# Changing a minibinder against a DUF433 domain-containing protein

The target is a DUF433 domain-containing protein from unclassified Chloroflexota.

Target sequence: MATELKTEHPHIVRVPGVLGGEPIIAGTRVGVAFIARLVQAGEEPSEIVAAYPNLAPAAVYDAISYYLDHRDEIDALIADSTLEALAERYGFSVREDGKIVFGGSSGS

Starting binder: MKLKEFVEMLEKNGVELPFLDFVEEYLKEGIDEEFILDVLYAIVQAYLVEEVKKGKRYPLNLQ

Computed backbone of the complex, before any changes:
């Protein structure tokens, strides 16, 4: 991985080329936006920790704290993290069965 | 974690990802594995959020 760019949150960094430079939990490819979306979907922090046991509990809580300190930034990233948004960014399509098709545009 | 290890981890944990054929196709086209891995991580995270909304959870090693 490229050089970590530290933030004021000890567990939250940015790495160029990892999730497009989004805030992530250090040493992982887990986005702060992902943690925030889980919380928005109704997950308690303890449920997140239990579901992803190789993430340090402190890092999960730090991601939530980062989100609360940077709501405008993370809300924008959340909007860009949907399958539809990712499809636009990376040039793929999502079929009704959920299958991802790259280069699926058939021309005019 | 490397691309092959990540895909194997997903399969081992019973995550049915409808886009695994995409990974093989892009590898055959010579697309950079780091790029494929990064895109796969982004898509998997988006997918897991949708599954949580349906009441499904996958205890995954997301490193």
């Amino acid at each position: 991985m490229a050089t970590e760019l530290k933030t004021e949150h000890p567990h939250i960094v940015r790495v160029p080329g990892v999730l497009g430079g989004e805030p992530i939990i250090a040493g992982t490819r887990v986005g702060v936006a992902f943690i925030a979306r889980l919380v928005q979907a109704g997950e308690e922090p303890s449920e997140i920790v239990a579901a992803y046991p190789n993430l340090a509990p402190a890092a999960v809580y730090d991601a939530i704290s980062y989100y609360l300190d940077h709501r405008d930034e993370i809300d924008a990233l959340i909007a860009d993290s949907t399958l539809e948004a990712l499809a636009e960014r990376y040039g793929f399509s999502v079929r009704e069965d959920g299958k991802i098709v790259f280069g699926g545009s058939s021309g005019s | 974690m490397k691309l092959k290890e990540f895909v194997e981890m997903l399969e081992k944990n019973g995550v049915e990802l409808p886009f695994l054929d995409f990974v093989e196709e892009y590898l055959k086209e010579g697309i950079d594995e780091e790029f494929i891995l990064d895109v796969l991580y982004a898509i998997v995270q988006a997918y897991l959020v949708e599954e949580v909304k349906k009441g499904k959870r996958y205890p995954l090693n997301l490193q």

All structures and effects described here are a model's predictions, and none has been verified by experiment.

## The binder's tail and second helix

Changing the binder's leucine 60 to lysine makes it far less likely to bind, by the model. Leu60, in the tail loop, only grazes the target's Ala51, Tyr52 and Pro53. The mutant cannot be placed reliably on the target, and such light contacts do not explain so large a loss.

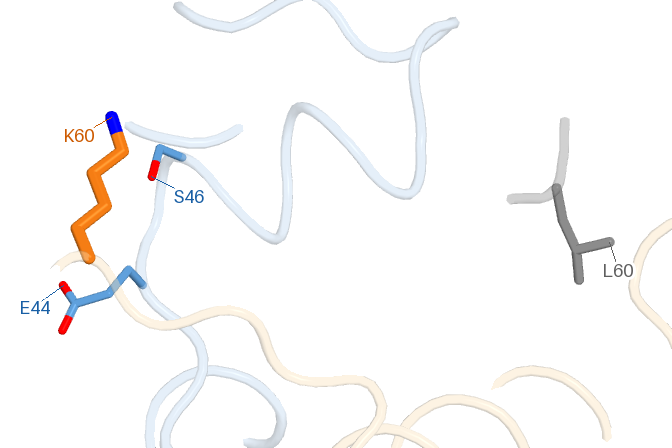
Leucine 60 to lysine, laid onto the earlier pose near the target's Glu44 and Ser46, with the old side chain gray, the new one orange and target residues blue. The close-ups each come from a single predicted structure, whose polar contacts are dashed; the text follows the consensus of the predictions, so the two can differ.

With proline 59 changed to isoleucine, the model finds binding more likely. Pro59 merely brushes the target's Ala51, whereas Ile59 packs against both Ala51 and Pro53, and the binder's Leu62 gains a backbone hydrogen bond to the target's Asn54. The branched, nonpolar side chain probably seats the tail better. This mutant becomes the best design so far.

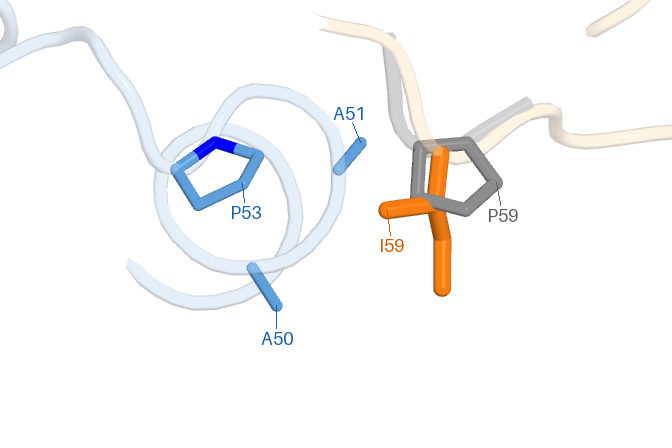
Proline 59 to isoleucine, with the target's Ala50, Ala51 and Pro53.

Phenylalanine 22 to tyrosine, in the second helix, also raises the predicted likelihood of binding. The ring leaves the target's Phe102 for Lys99, perhaps because its new hydroxyl suits more polar surroundings. The binder's Ile31 and Phe35 now cover Phe102, and its Tyr26 gains a hydrogen bond to the backbone of the target's Ile100. Tyr22 joins Ile59 in the best design so far.

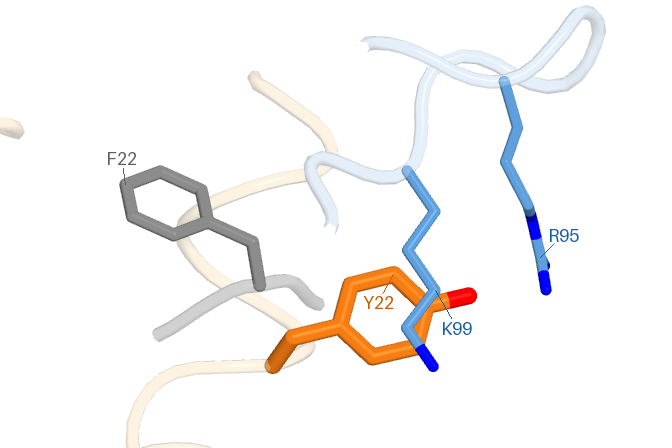
Phenylalanine 22 to tyrosine, with the old binder laid onto the new pose beside the target's Arg95 and Lys99.

## The third helix and its flanks

The mutant with tyrosine 41 changed to aspartate is much less likely to bind, by the model. Asp41, in the third helix, still touches the target's Arg29 and even adds a salt bridge. However, the binder's Leu37 loses Arg29, and its Asp38 loses a hydrogen bond to the target's Tyr90. A charge pair seems a poor substitute for a broad ring against the arginine.

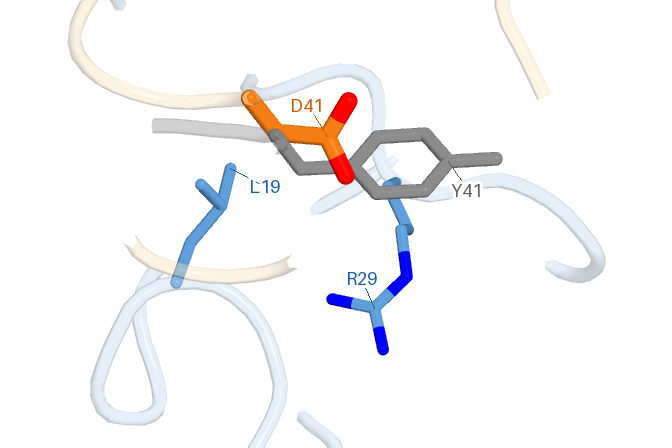
Tyrosine 41 to aspartate, with the target's Leu19 and Arg29.

Arginine 57 to methionine, in the tail, leaves the predicted chance of binding about the same. Salt bridges to the target's Glu43 and Glu47 give way to packing against Glu43, Ala51 and Tyr52. The new packing may offset the lost bridges, but Arg57 stays.

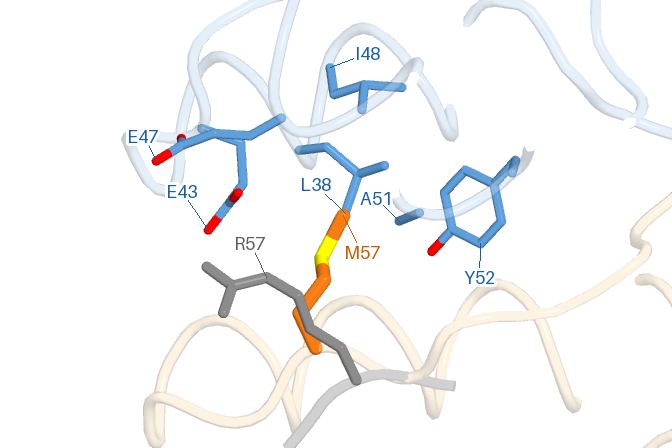
Arginine 57 to methionine, with the target's Glu43, Glu47, Ala51 and Tyr52.

The next mutant combines tyrosine 22 to histidine, tyrosine 26 to lysine and glutamate 50 to tyrosine, and the model rates it less likely to bind. His22 shifts from the target's Lys99 to Phe102, Lys26 keeps Phe102 but loses its hold on Ile100, and Tyr50 gives up a salt bridge to Arg37. This undoes much of what arrived with Tyr22, though no single change can be blamed.

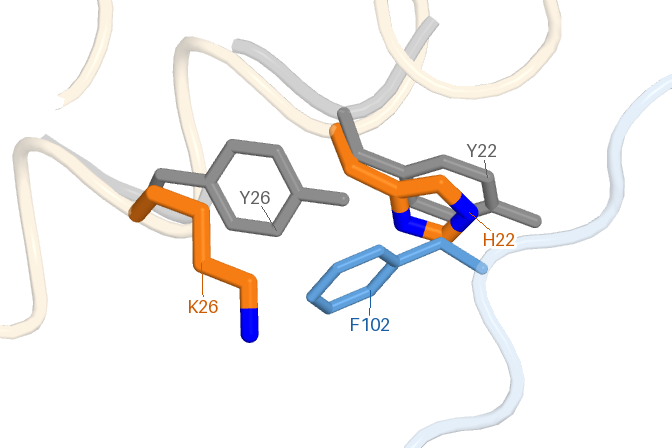
Tyrosine 26 to lysine and tyrosine 22 to histidine, with the old binder laid onto the new pose near the target's Phe102.

Together, glutamate 25 to aspartate, alanine 42 to glutamine and glutamine 45 to methionine make little difference to the model's prospect of binding. Gln42 keeps alanine's packing on the target's Leu86 and Tyr90, reaches Leu19, and forms hydrogen bonds with Glu22 and Tyr90. Met45 packs against the target's Leu19 and Phe34 but loses the backbone bonds to Arg29 and Gly31, while the shorter Asp25 loses a salt bridge to Lys99. Gains and losses may cancel, and none of the changes is kept.

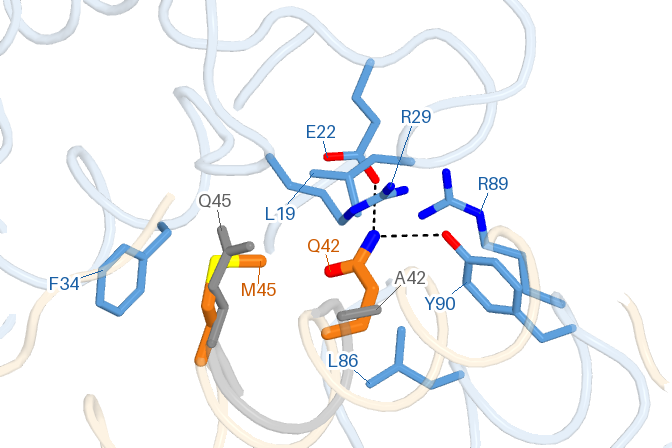
Alanine 42 to glutamine and glutamine 45 to methionine, with the target's Leu19, Glu22, Arg29, Phe34, Leu86 and Tyr90.

Binding becomes less likely in the model with valine 39 to alanine, tyrosine 41 to phenylalanine and glutamate 50 to arginine. Val39 touches the target's Tyr90, Phe92 and Phe102, but Ala39 reaches only Tyr90. Phe41 still lies against the target's Arg29, and Arg50 loses the bridge to Arg37. Thinner packing in the aromatic patch is a plausible cause, although it is not tested alone.

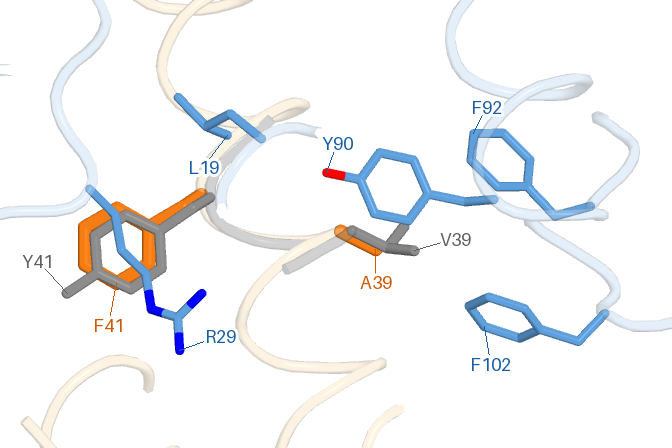
Valine 39 to alanine and tyrosine 41 to phenylalanine, with the target's Arg29, Tyr90, Phe92 and Phe102.

After arginine 57 to lysine, the binder is about as likely to bind as before, by the model. Lysine preserves the positive charge and the salt bridges to the target's Glu43 and Glu47. Arg57 remains, at what looks like a tolerant position.

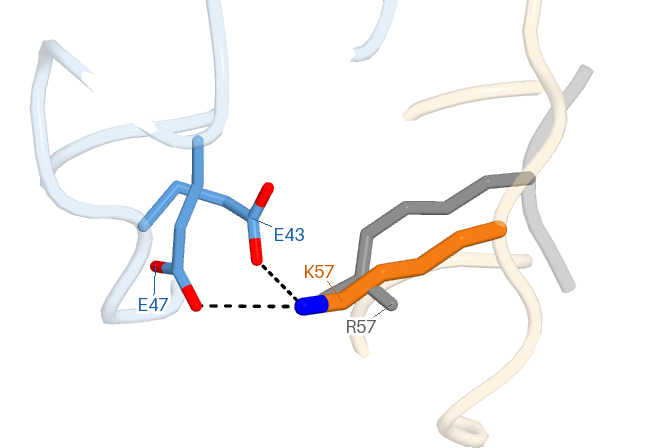
Arginine 57 to lysine, with the target's Glu43 and Glu47.

## The target's loops around Leu19 and Arg29

Aspartate 38 to glutamate lowers the modelled likelihood of binding. Asp38, in the third helix, packs on the target's Val18, bonds to the Leu19 backbone and to Tyr90, and forms a salt bridge with Arg29. Glu38 keeps the Tyr90 bond but shifts toward Gly17 and Gly20, losing the bridge. The charge is unchanged, so length appears to matter here.

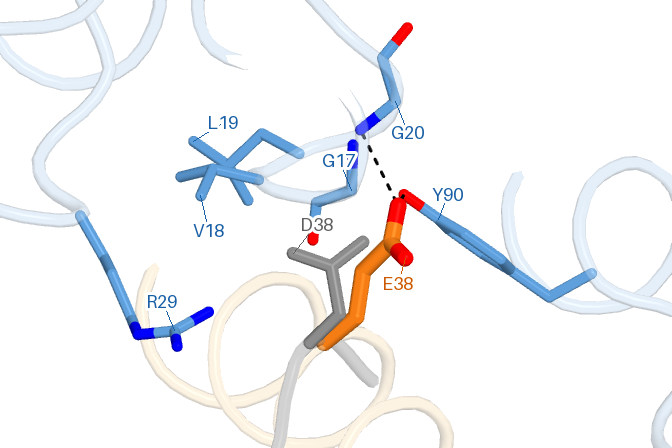
Aspartate 38 to glutamate, with the target's Gly17, Val18, Leu19, Gly20, Arg29 and Tyr90.

A mutant carrying isoleucine 31 to valine, aspartate 38 to lysine and leucine 48 to phenylalanine is far less likely to bind, according to the model. Val31 keeps the target's Phe102, and Phe48 keeps Phe34 but loses Tyr52. Lys38 only rests against the target's Tyr90, without any of aspartate's polar bonds. A positive charge near that protein's Arg29 is a natural suspect, but the other changes may contribute.

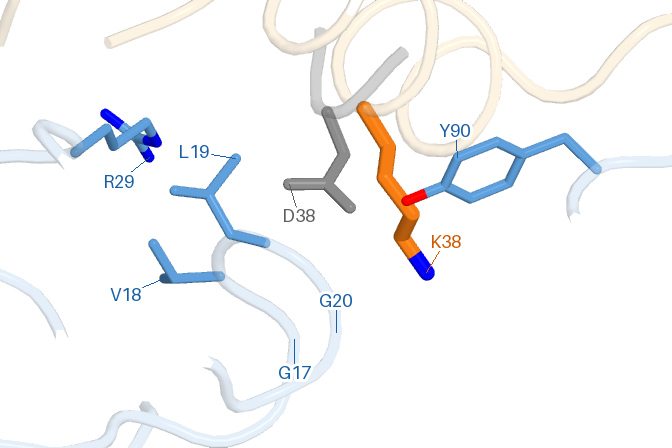
Aspartate 38 to lysine, with the target's Val18, Leu19, Arg29 and Tyr90.

The model also makes binding less likely when glutamine 45 changes to leucine. Leu45 still packs on the target's Phe34, but its side chain cannot form hydrogen bonds to the backbone of Arg29 and Gly31. Methionine loses those bonds too without an overall penalty, so its flexibility or the accompanying Gln42 may compensate.

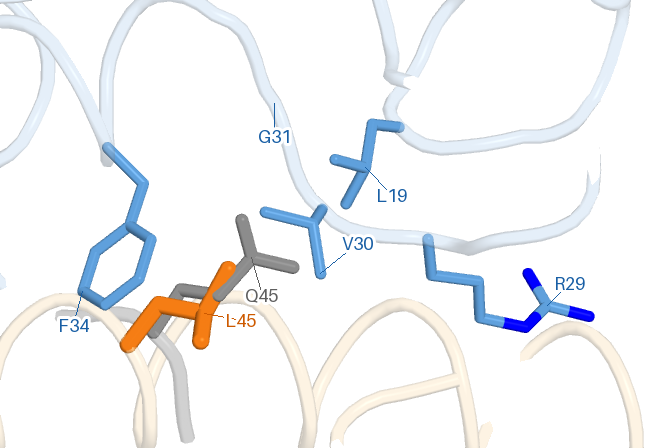
Glutamine 45 to leucine, with the target's Arg29, Gly31 and Phe34.

## The tail and the helical face

Asparagine 61 to proline leaves the binder neither more nor less likely to bind, by the model. Pro61 still packs against the target's Asn54, so the hydrogen bond that asparagine makes there seems dispensable. The change is not kept.

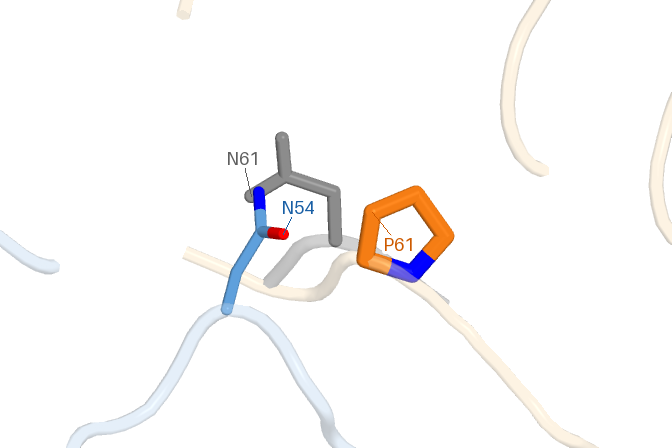
Asparagine 61 to proline, with the target's Asn54.

With phenylalanine 35 to lysine, valine 39 to alanine and leucine 62 to asparagine, the predicted chance of binding falls sharply. Lys35 loses the target's Tyr90 and scarcely meets Phe102, and Ala39 also loses Tyr90. Asn62 abandons the target's Val30, Phe34 and Tyr52 and only skims Asn54. Separate hydrophobic patches are stripped at once, so the loss cannot be assigned to either.

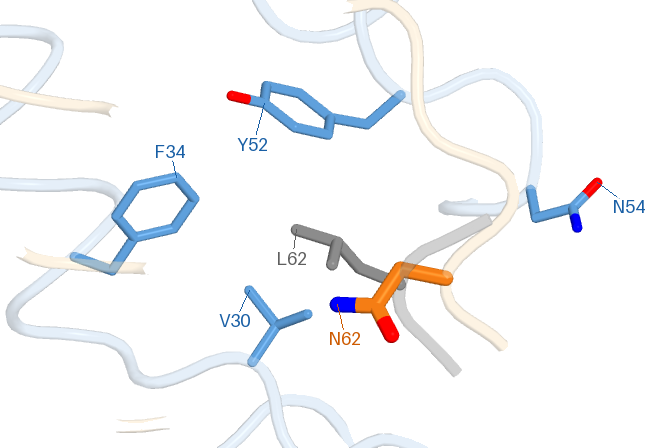
Leucine 62 to asparagine, with the target's Val30, Phe34, Tyr52 and Asn54.

Combining glutamate 11 to lysine, alanine 42 to glutamine and glutamine 45 to methionine gives a mutant that is more likely to bind, by the model. Gln42 again reaches the target's Leu19 and bonds to Glu22 and Tyr90, while Met45 rests on Phe34. Residue 11, in the first helix, has no lasting target contact before or after. Unlike the earlier mutant with Gln42 and Met45, this one has Lys11 and retains Glu25 with its bridge to the target's Lys99, and either difference could matter. All three changes enter the best design so far.

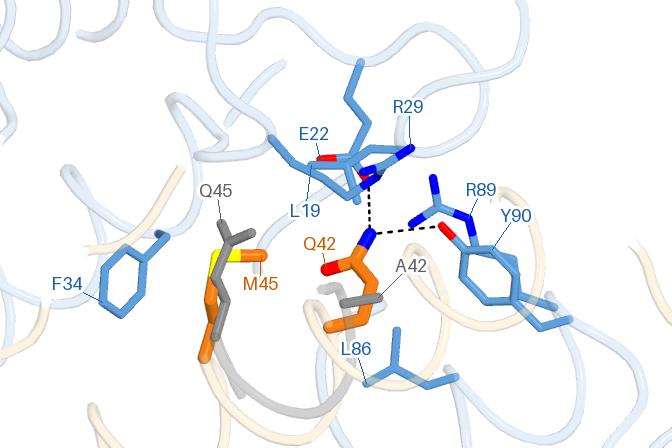
Alanine 42 to glutamine and glutamine 45 to methionine, with the target's Leu19, Glu22, Phe34, Leu86 and Tyr90.

## Around the target's Phe34, Arg37 and Lys99

Leucine 48 to lysine, in the third helix, makes predicted binding much less likely. Lys48 touches the target's Phe34 as leucine does, but the binder's Leu62 loses that ring. A charge probably disturbs this shared hydrophobic patch.

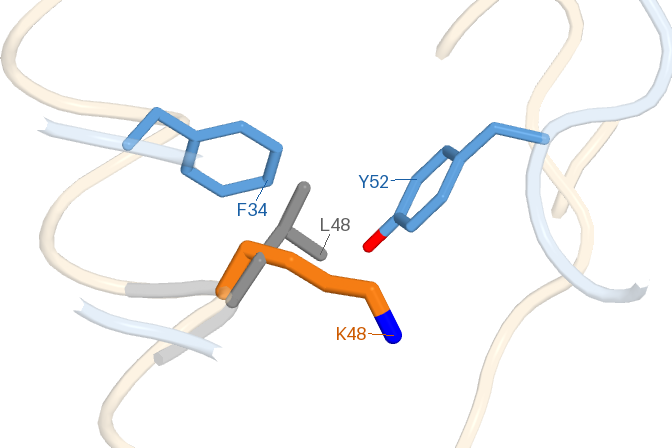
Leucine 48 to lysine, with the target's Phe34 and Tyr52.

The model's likelihood of binding hardly moves with glutamate 50 to isoleucine. The salt bridge to the target's Arg37 disappears, and Ile50 finds no stable partner. Glu50 stays, but its bridge seems unlikely to account for the earlier losses involving this position.

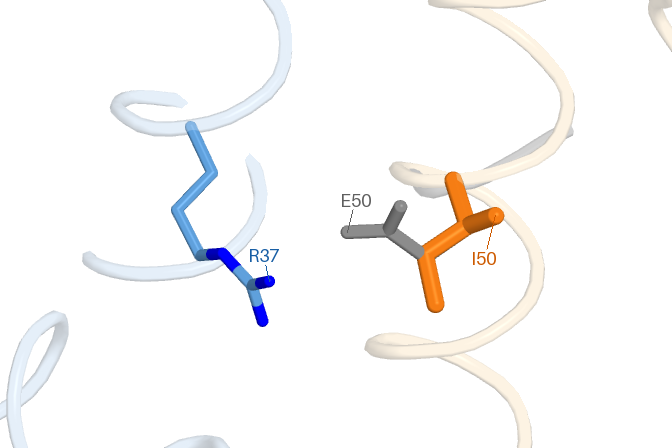
Glutamate 50 to isoleucine, with the target's Arg37.

Glutamate 25 to proline yields a mutant less likely to bind, by the model. Pro25 loses both packing and a salt bridge with the target's Lys99. The binder's Tyr22 and Tyr26 also let go of that lysine, and Tyr22 loses a hydrogen bond to the target's Asp97. Proline lacks a backbone amide hydrogen and may distort the second helix.

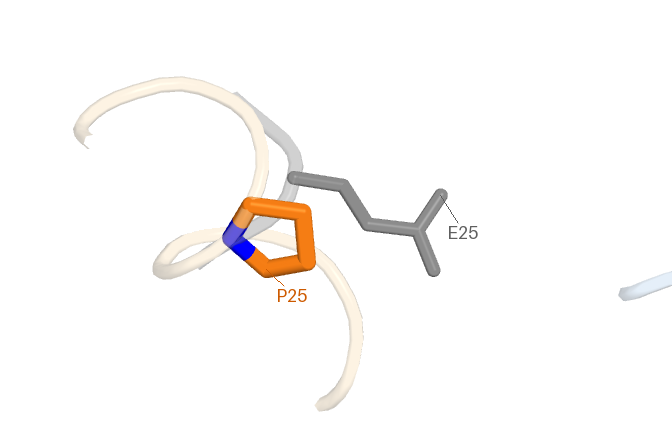
Proline in place of glutamate 25, with the old binder laid onto the new pose and no target residue close enough to draw.

When leucine 48 changes to aspartate, the model finds binding far less likely. Asp48 hardly reaches the target's Phe34, and the binder's Glu50 and Arg57 lose their bridges to the target's Arg37 and Glu47, respectively. Taken with the lysine result, this suggests that neither charge suits the site.

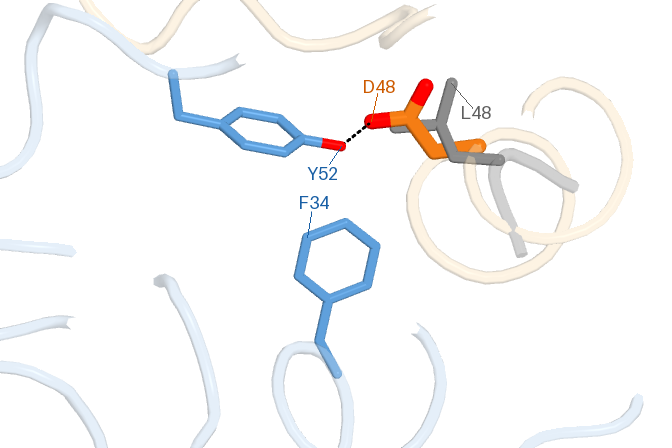
Leucine 48 to aspartate, with the target's Phe34 and Tyr52.

## The whole interface

The best design overall carries Lys11, Tyr22, Gln42, Met45 and Ile59. By the model, it is far more likely to bind than the starting binder, and its interface is confidently predicted.

Final binder: MKLKEFVEMLKKNGVELPFLDYVEEYLKEGIDEEFILDVLYQIVMAYLVEEVKKGKRYILNLQ

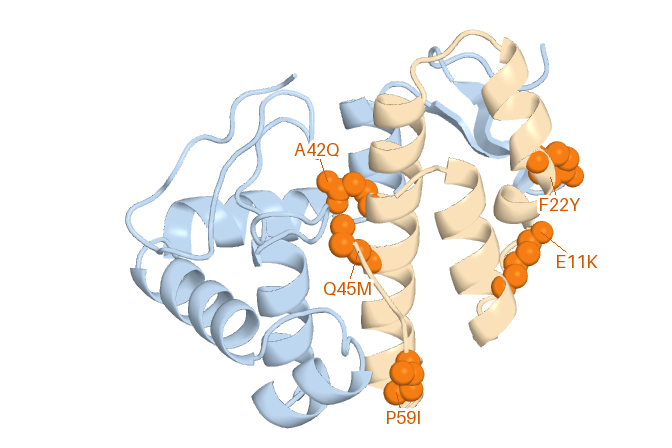
The final complex, with the target pale blue, the binder pale orange and side chains that differ from the start as orange spheres.

The predictions favor nonpolar cover for the target's aromatic patches: the binder's Leu48 and probably Leu62 on Phe34, and probably its Phe35 and Val39 on Tyr90 and Phe102. Beside the target's Arg29, they favor a short acid at binder position 38 and a ring at 41. The binder's Tyr22, with Glu25 and Tyr26, suits the target's Lys99 strand, and its Ile59 suits Pro53. Gln42 and Met45 are supported only in combination, while binder positions 50, 57 and 61 tolerate some variation.

The model argues against charge at binder position 48, lysine at 60, aspartate at 41, a longer side chain at 38, leucine at 45 and proline at 25. On this target, an added salt bridge is not expected to make up for disturbed packing.